How can a small protein grip a surface that mixes exposed strand backbone, which needs hydrogen-bond partners, with greasy and charged side chains? This site on 50S ribosomal protein L24e, from the Asgard group, poses that problem for an 89-residue minibinder. All structures and binding effects here are computed predictions, not measurements.

Target sequence: MVGTQKCTFCGKDIEPGTGIAYVLTKDGSVHWFCSNKCKKARIDRKMRPRDTKWTKGFQKGGKAR

Starting binder: SEDEIVERARREGRPVLDIDPDPDAPGAKPAVILFPPKADSADEMRREVRRRIREAARRNPAISPAQVRKAIRVGDRMADTHVALQAAQ

In silico complex, binder last:
Amino acid sequence: MVGTQKCTFCGKDIEPGTGIAYVLTKDGSVHWFCSNKCKKARIDRKMRPRDTKWTKGFQKGGKAR
Amino acid sequence: SEDEIVERARREGRPVLDIDPDPDAPGAKPAVILFPPKADSADEMRREVRRRIREAARRNPAISPAQVRKAIRVGDRMADTHVALQAAQ
């Protein structure tokens, strides 16, 4: 039993027993989302945390490749 | 709607499991599985979650048998946690 999961998109801790476990087709890895908002942002809109100001992954002035 | 299902699940403390469709199936949508609110045991929760996973996959041919097997493994762990949290309430 794992203590807490972190949201794949925003990076916040997810309360145990809540949230969404998303099983990817590619390799069967599991991504956790705290809400449908974060899941849609990552999966449907294909947004990146590094480009999204309200996430813990946001990178100010990051370098593009 | 999916938003309503997920928001209700959040309010009721019910886990949600999504299964990504085959990326080569254009227009395919994820299968969304909402866990039952409670069960008498972890074994019963696992059985019901597995049934829901298989039924969702039956309705969505973009979800492969390999994805179903992985979703069941994840679902079993989530079912154990869900029952344990309900018991601790």

Each mutant makes one replacement in the running best, initially the starting binder.

## Asp20Leu

What is the expected outcome of Asp20Leu, in the loop after the binder's first strand? Probably greatly diminished binding. Asp20 hydrogen-bonds to target Tyr22 and Thr25 and pairs backbones with Val23. Leucine's side chain cannot hydrogen-bond, a plausible cause, though the mutant cannot be reliably placed on the target.

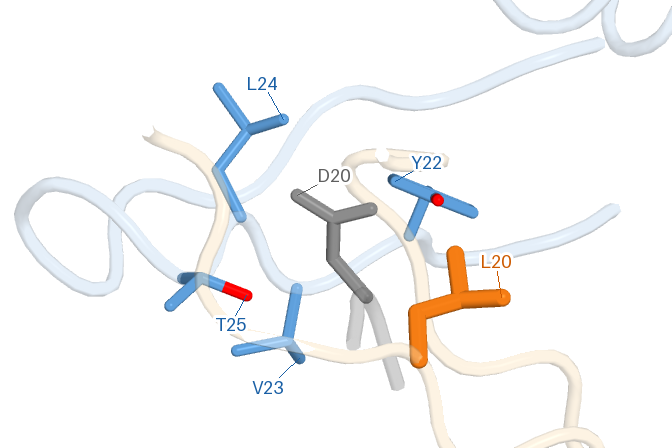
Asp20Leu overlaid on the earlier pose, with the old side chain gray, the new orange, and target Tyr22, Val23, Leu24 and Thr25 blue. The close-ups each come from a single predicted structure, whose polar contacts are dashed; only those that persist from model to model count as bonds in the text.

## Ile19Thr

Is binding enhanced by Ile19Thr, in the first strand? No, it is predicted to fall sharply. Ile19 only grazes target Val23, yet the mutant has no dependable pose. Contacts do not explain this; perhaps isoleucine supports the binder's fold.

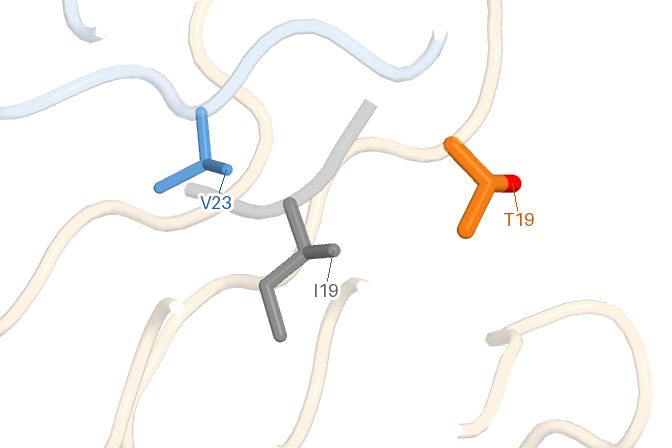
Ile19Thr overlaid on the earlier pose, beside target Val23.

## Asp3Glu

What is the verdict on Asp3Glu, in the first helix? Neutral, by prediction. The longer acid keeps the salt bridge to target Lys40 and loses an apparently dispensable hydrogen bond to Asn36. Asp3 stays.

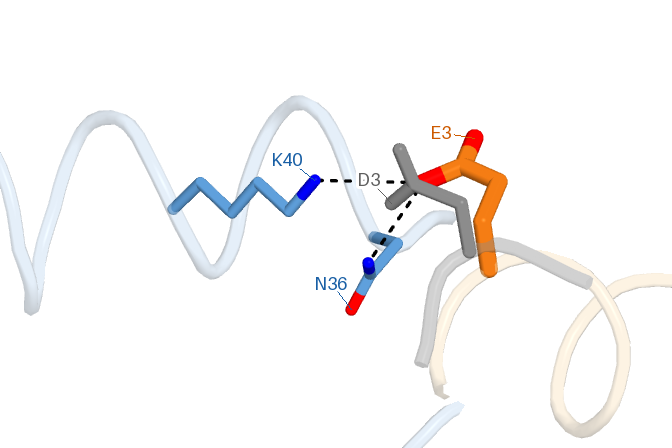
Asp3Glu with target Asn36 and Lys40.

## Leu17Phe

Would Leu17Phe, in the first strand, make the binder better? Probably not; it looks far worse. Leu17 rests against target Ala21, whereas the mutant finds no convincing placement. The ring may be too bulky here.

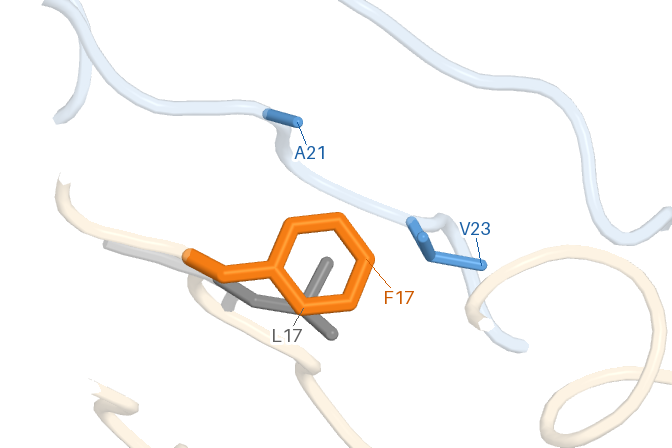
Leu17Phe with target Ala21 and Val23.

## Glu2Asp

What would you expect Glu2Asp, in the first helix, to do to binding strength? Probably nothing. The shorter acid loses the salt bridge to target Lys39, and some loop contacts go, while binder Asp24 gains a possibly compensating bridge to target Lys46. Glu2 stays.

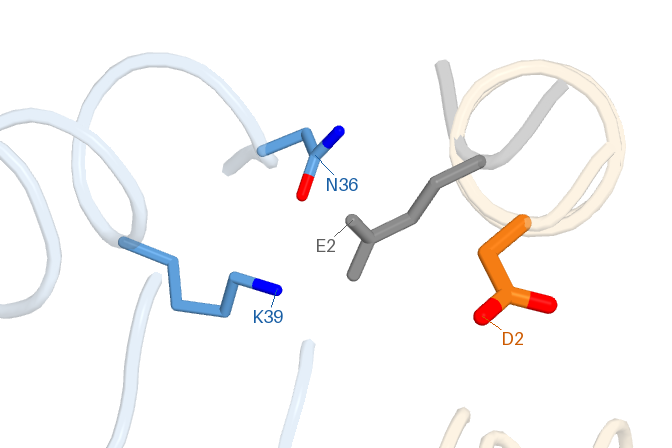
Glu2Asp with target Asn36 and Lys39.

## Asp20Gln

What outcome is expected from Asp20Gln? Probably diminished binding. Aspartate's network around target Tyr22 and Thr25 gives way to an uncertain pose. Glutamine is polar too, so aspartate's short reach or charge seems to matter.

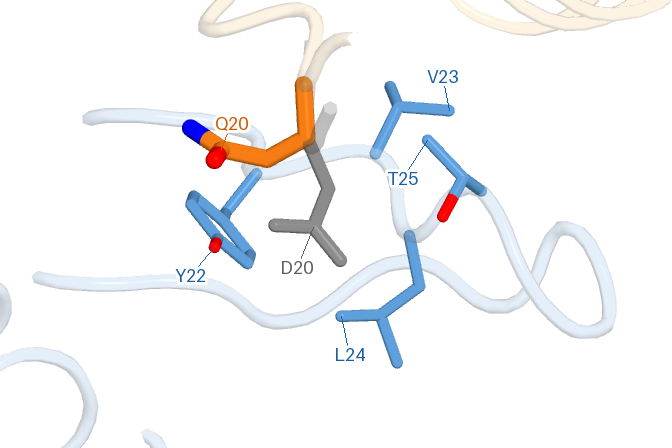
Asp20Gln with target Tyr22, Val23, Leu24 and Thr25.

## Lys70Arg

Does Lys70Arg, in the third helix, enhance binding? Yes, predicted binding improves. Lysine lies against target Gly28; arginine also reaches Val23 and hydrogen-bonds to the Thr25 backbone. Its broad, hydrogen-donating tip likely suits this patch. This mutant becomes the running best.

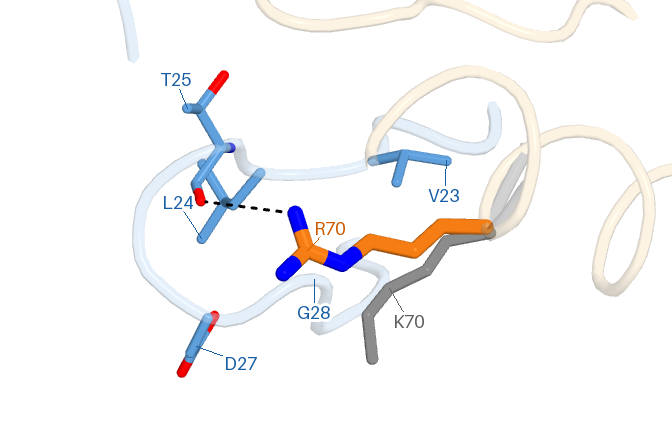
Lys70Arg with target Val23, Thr25 and Gly28.

## Gln67Arg

What is the verdict on Gln67Arg, a helical turn away? Strongly detrimental, by prediction. Arginine still touches target Thr25 but loses glutamine's hydrogen bonds to it and to the Val23 backbone. Binder Asp20 also loses a bond to the target's Thr25 backbone, suggesting a shared network is disturbed.

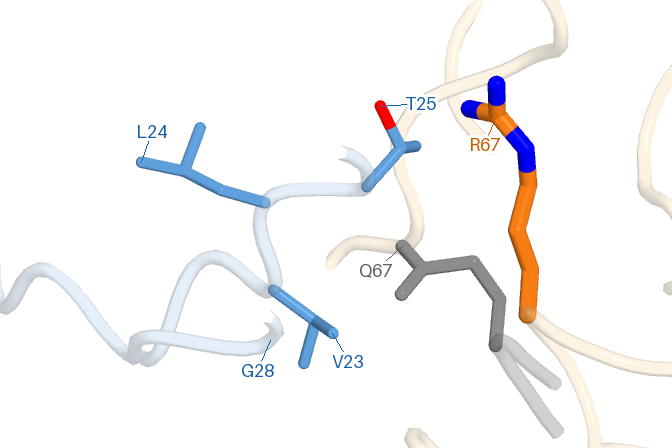
Gln67Arg with target Val23, Leu24, Thr25 and Gly28.

## Asp18Trp

Would Asp18Trp, in the first strand, improve the binder? Probably, yes. Backbone pairing with target Ala21 and Val23 persists, and tryptophan lies against Tyr22 and Lys39. That packing, with new contacts from binder Arg10, Thr81 and His82, apparently outweighs the lost salt bridges from Asp18 and Glu2 to target Lys39. Trp18 is carried forward.

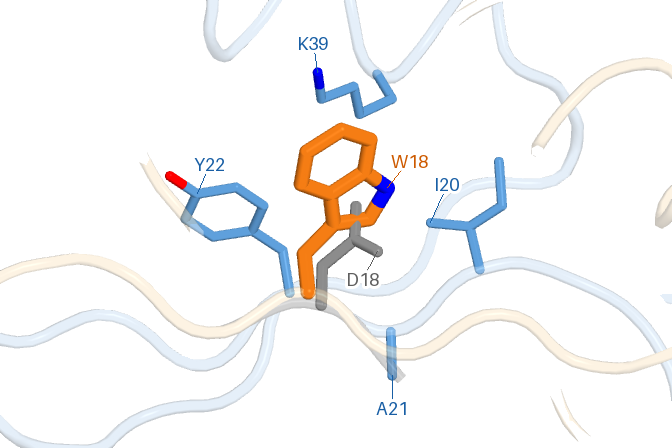
Asp18Trp with target Ile20, Ala21, Tyr22 and Lys39.

## Leu85Arg

What should Leu85Arg, late in the third helix, do to binding? Probably strengthen it. Leucine touches target Pro16; arginine instead runs along Glu15, Gly17 and Thr18, forming a salt bridge with Glu15. A long, positive side chain seems to complement this loop. Arg85 joins the running best.

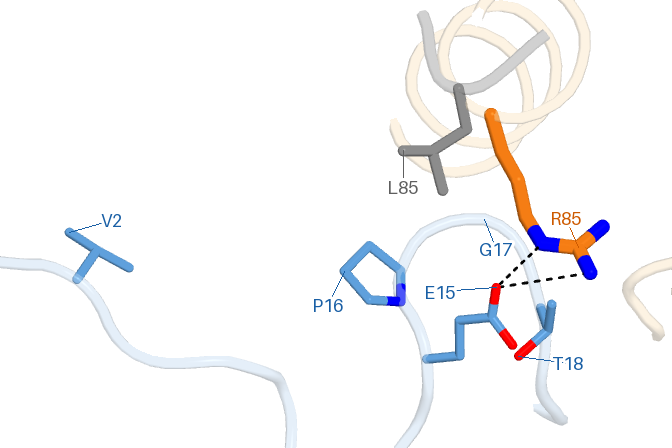
Leu85Arg with target Glu15, Pro16, Gly17 and Thr18.

## Thr81Val

What is the expected outcome of Thr81Val, in the third helix? Probably unchanged binding. Threonine skims target Gly17, while valine settles against Pro16 and Gly17. The added nonpolar contact brings no clear benefit, so Thr81 stays.

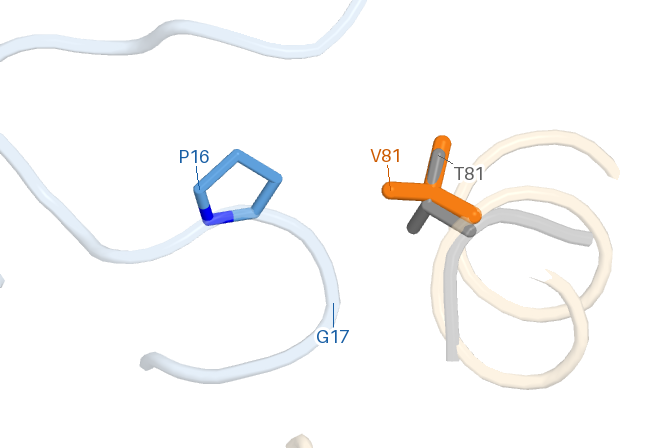
Thr81Val with target Pro16 and Gly17.

## Gln67Tyr

Is binding enhanced by Gln67Tyr? No, it is predicted to diminish. Tyrosine contacts target Thr25 and Gly28 and bonds to the Thr25 backbone, but loses glutamine's bonds to the Val23 backbone and Thr25 side chain. As with arginine, losing that geometry may be the cost.

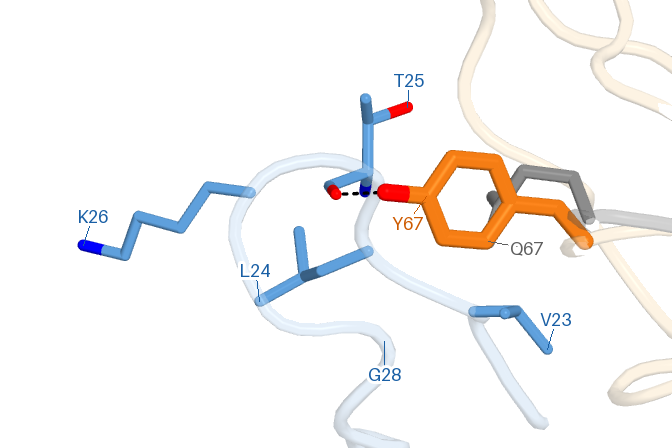
Gln67Tyr with target Val23, Thr25 and Gly28.

## Asp3Ala

What is the verdict on Asp3Ala? Predicted to be neutral. Alanine gives up the salt bridge to target Lys40 and merely brushes Asn36, suggesting that this charge pair contributes little. The replacement is not kept.

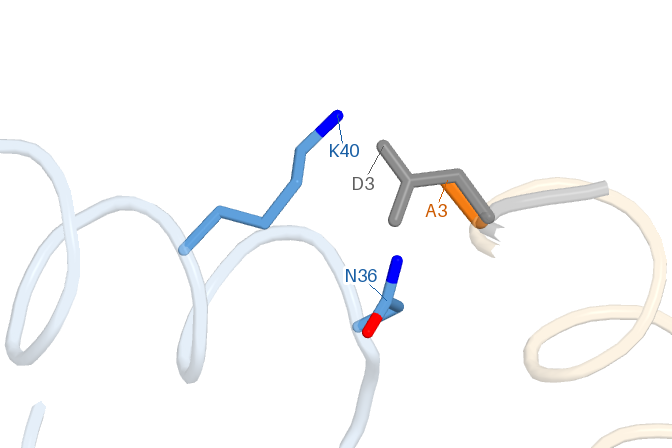
Asp3Ala with target Asn36 and Lys40.

## Asp20Leu in a new background

Would Asp20Leu help, now that the binder carries Trp18, Arg70 and Arg85? Probably not; it looks far worse. Leucine retains only contact with target Tyr22, and this position's hydrogen bonds vanish. Binder Gln67 also loses its bond to target Thr25, again suggesting a shared network.

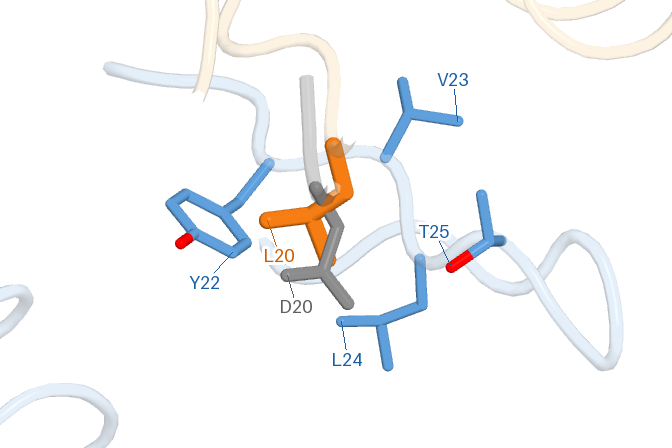
Asp20Leu with target Tyr22, Val23, Leu24 and Thr25.

## Pro30Tyr

What would you expect the loop replacement Pro30Tyr to do to binding? Probably weaken it. Proline sits against target Tyr22, whereas the larger tyrosine only grazes Tyr22, Lys39 and Asp44. Binder Pro23 also leaves target Thr25, so rigidity at position 30 may shape the loop.

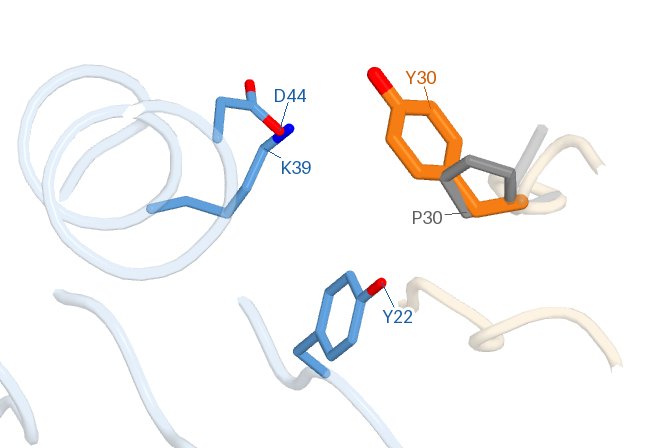
Pro30Tyr with target Tyr22, Lys39 and Asp44.

## His82Gln

What outcome is expected from His82Gln, in the third helix? Probably unchanged binding. The hydrogen bond to the target's Gly17 backbone fades to a light touch, perhaps offset by new packing from binder Val6 and Pro15. His82 stays.

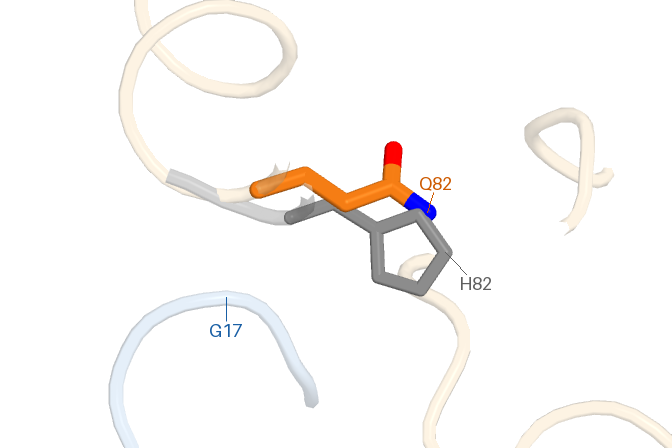
His82Gln with target Gly17.

## Leu17Phe in a new background

Does Leu17Phe enhance binding in the present running best? No, predicted binding drops steeply. The side chain's contact shifts from target Ala21 to Val23, while binder Arg70 loses target Val23 and Gly28, and binder Val74 loses target Trp32. The ring may crowd the third helix.

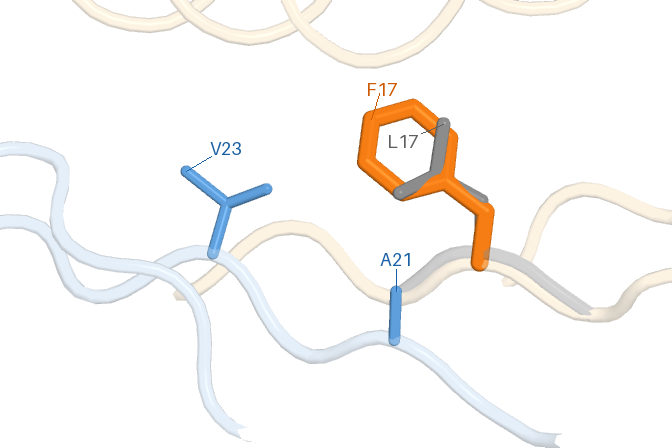
Leu17Phe with target Ala21 and Val23.

## Trp18Asp

What is the verdict on the reversal Trp18Asp? Detrimental, by prediction. Aspartate restores the salt bridge to target Lys39 but gives up packing there, and binder Val74 and His82 lose contacts. The large ring again seems worth more than the charge, and Trp18 stays.

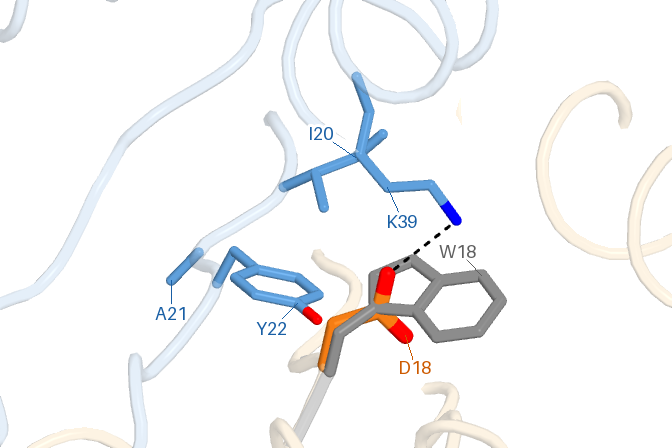
Trp18Asp with target Ile20, Ala21, Tyr22 and Lys39.

## What the target wants

The overall best combines Lys70Arg, Asp18Trp and Leu85Arg. It is predicted to bind far better than the start, with a confidently modelled interface.

Final binder: SEDEIVERARREGRPVLWIDPDPDAPGAKPAVILFPPKADSADEMRREVRRRIREAARRNPAISPAQVRRAIRVGDRMADTHVARQAAQ

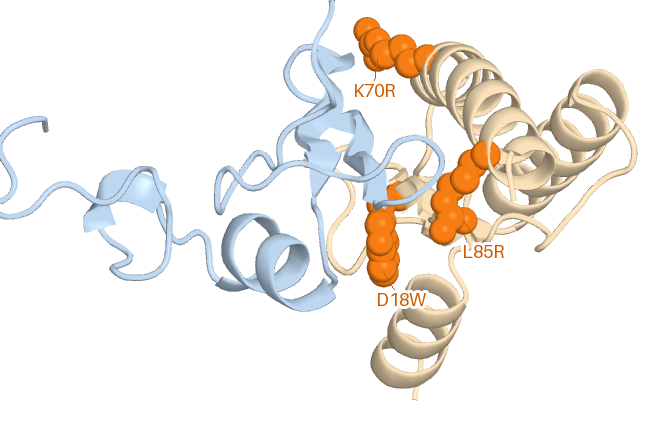
The final complex, with the target pale blue, the binder pale orange and side chains that differ from the start as orange spheres.

The predictions favor a binder whose Val16, Trp18 and Asp20 pair backbones with target Gly19, Ala21 and Val23. Along this binder segment, they prefer aliphatic leucine at 17 and isoleucine at 19, a large aromatic at 18 against target Tyr22 and Lys39, and a short acid at 20 beside target Tyr22 and Thr25. Compact Pro30 adds packing from the binder's loop.

On the third helix, they favor glutamine's amide at 67 for hydrogen bonds, arginine at 70 over target Val23 and Gly28, and arginine at 85 opposite target Glu15. Binder Val74 and Met78 supply nonpolar contact with target Trp32, though neither is varied here.

Binder positions 2, 3, 81 and 82 tolerate the replacements tried. The predictions argue against phenylalanine at 17, threonine at 19, leucine or glutamine at 20, tyrosine at 30, and arginine or tyrosine at 67.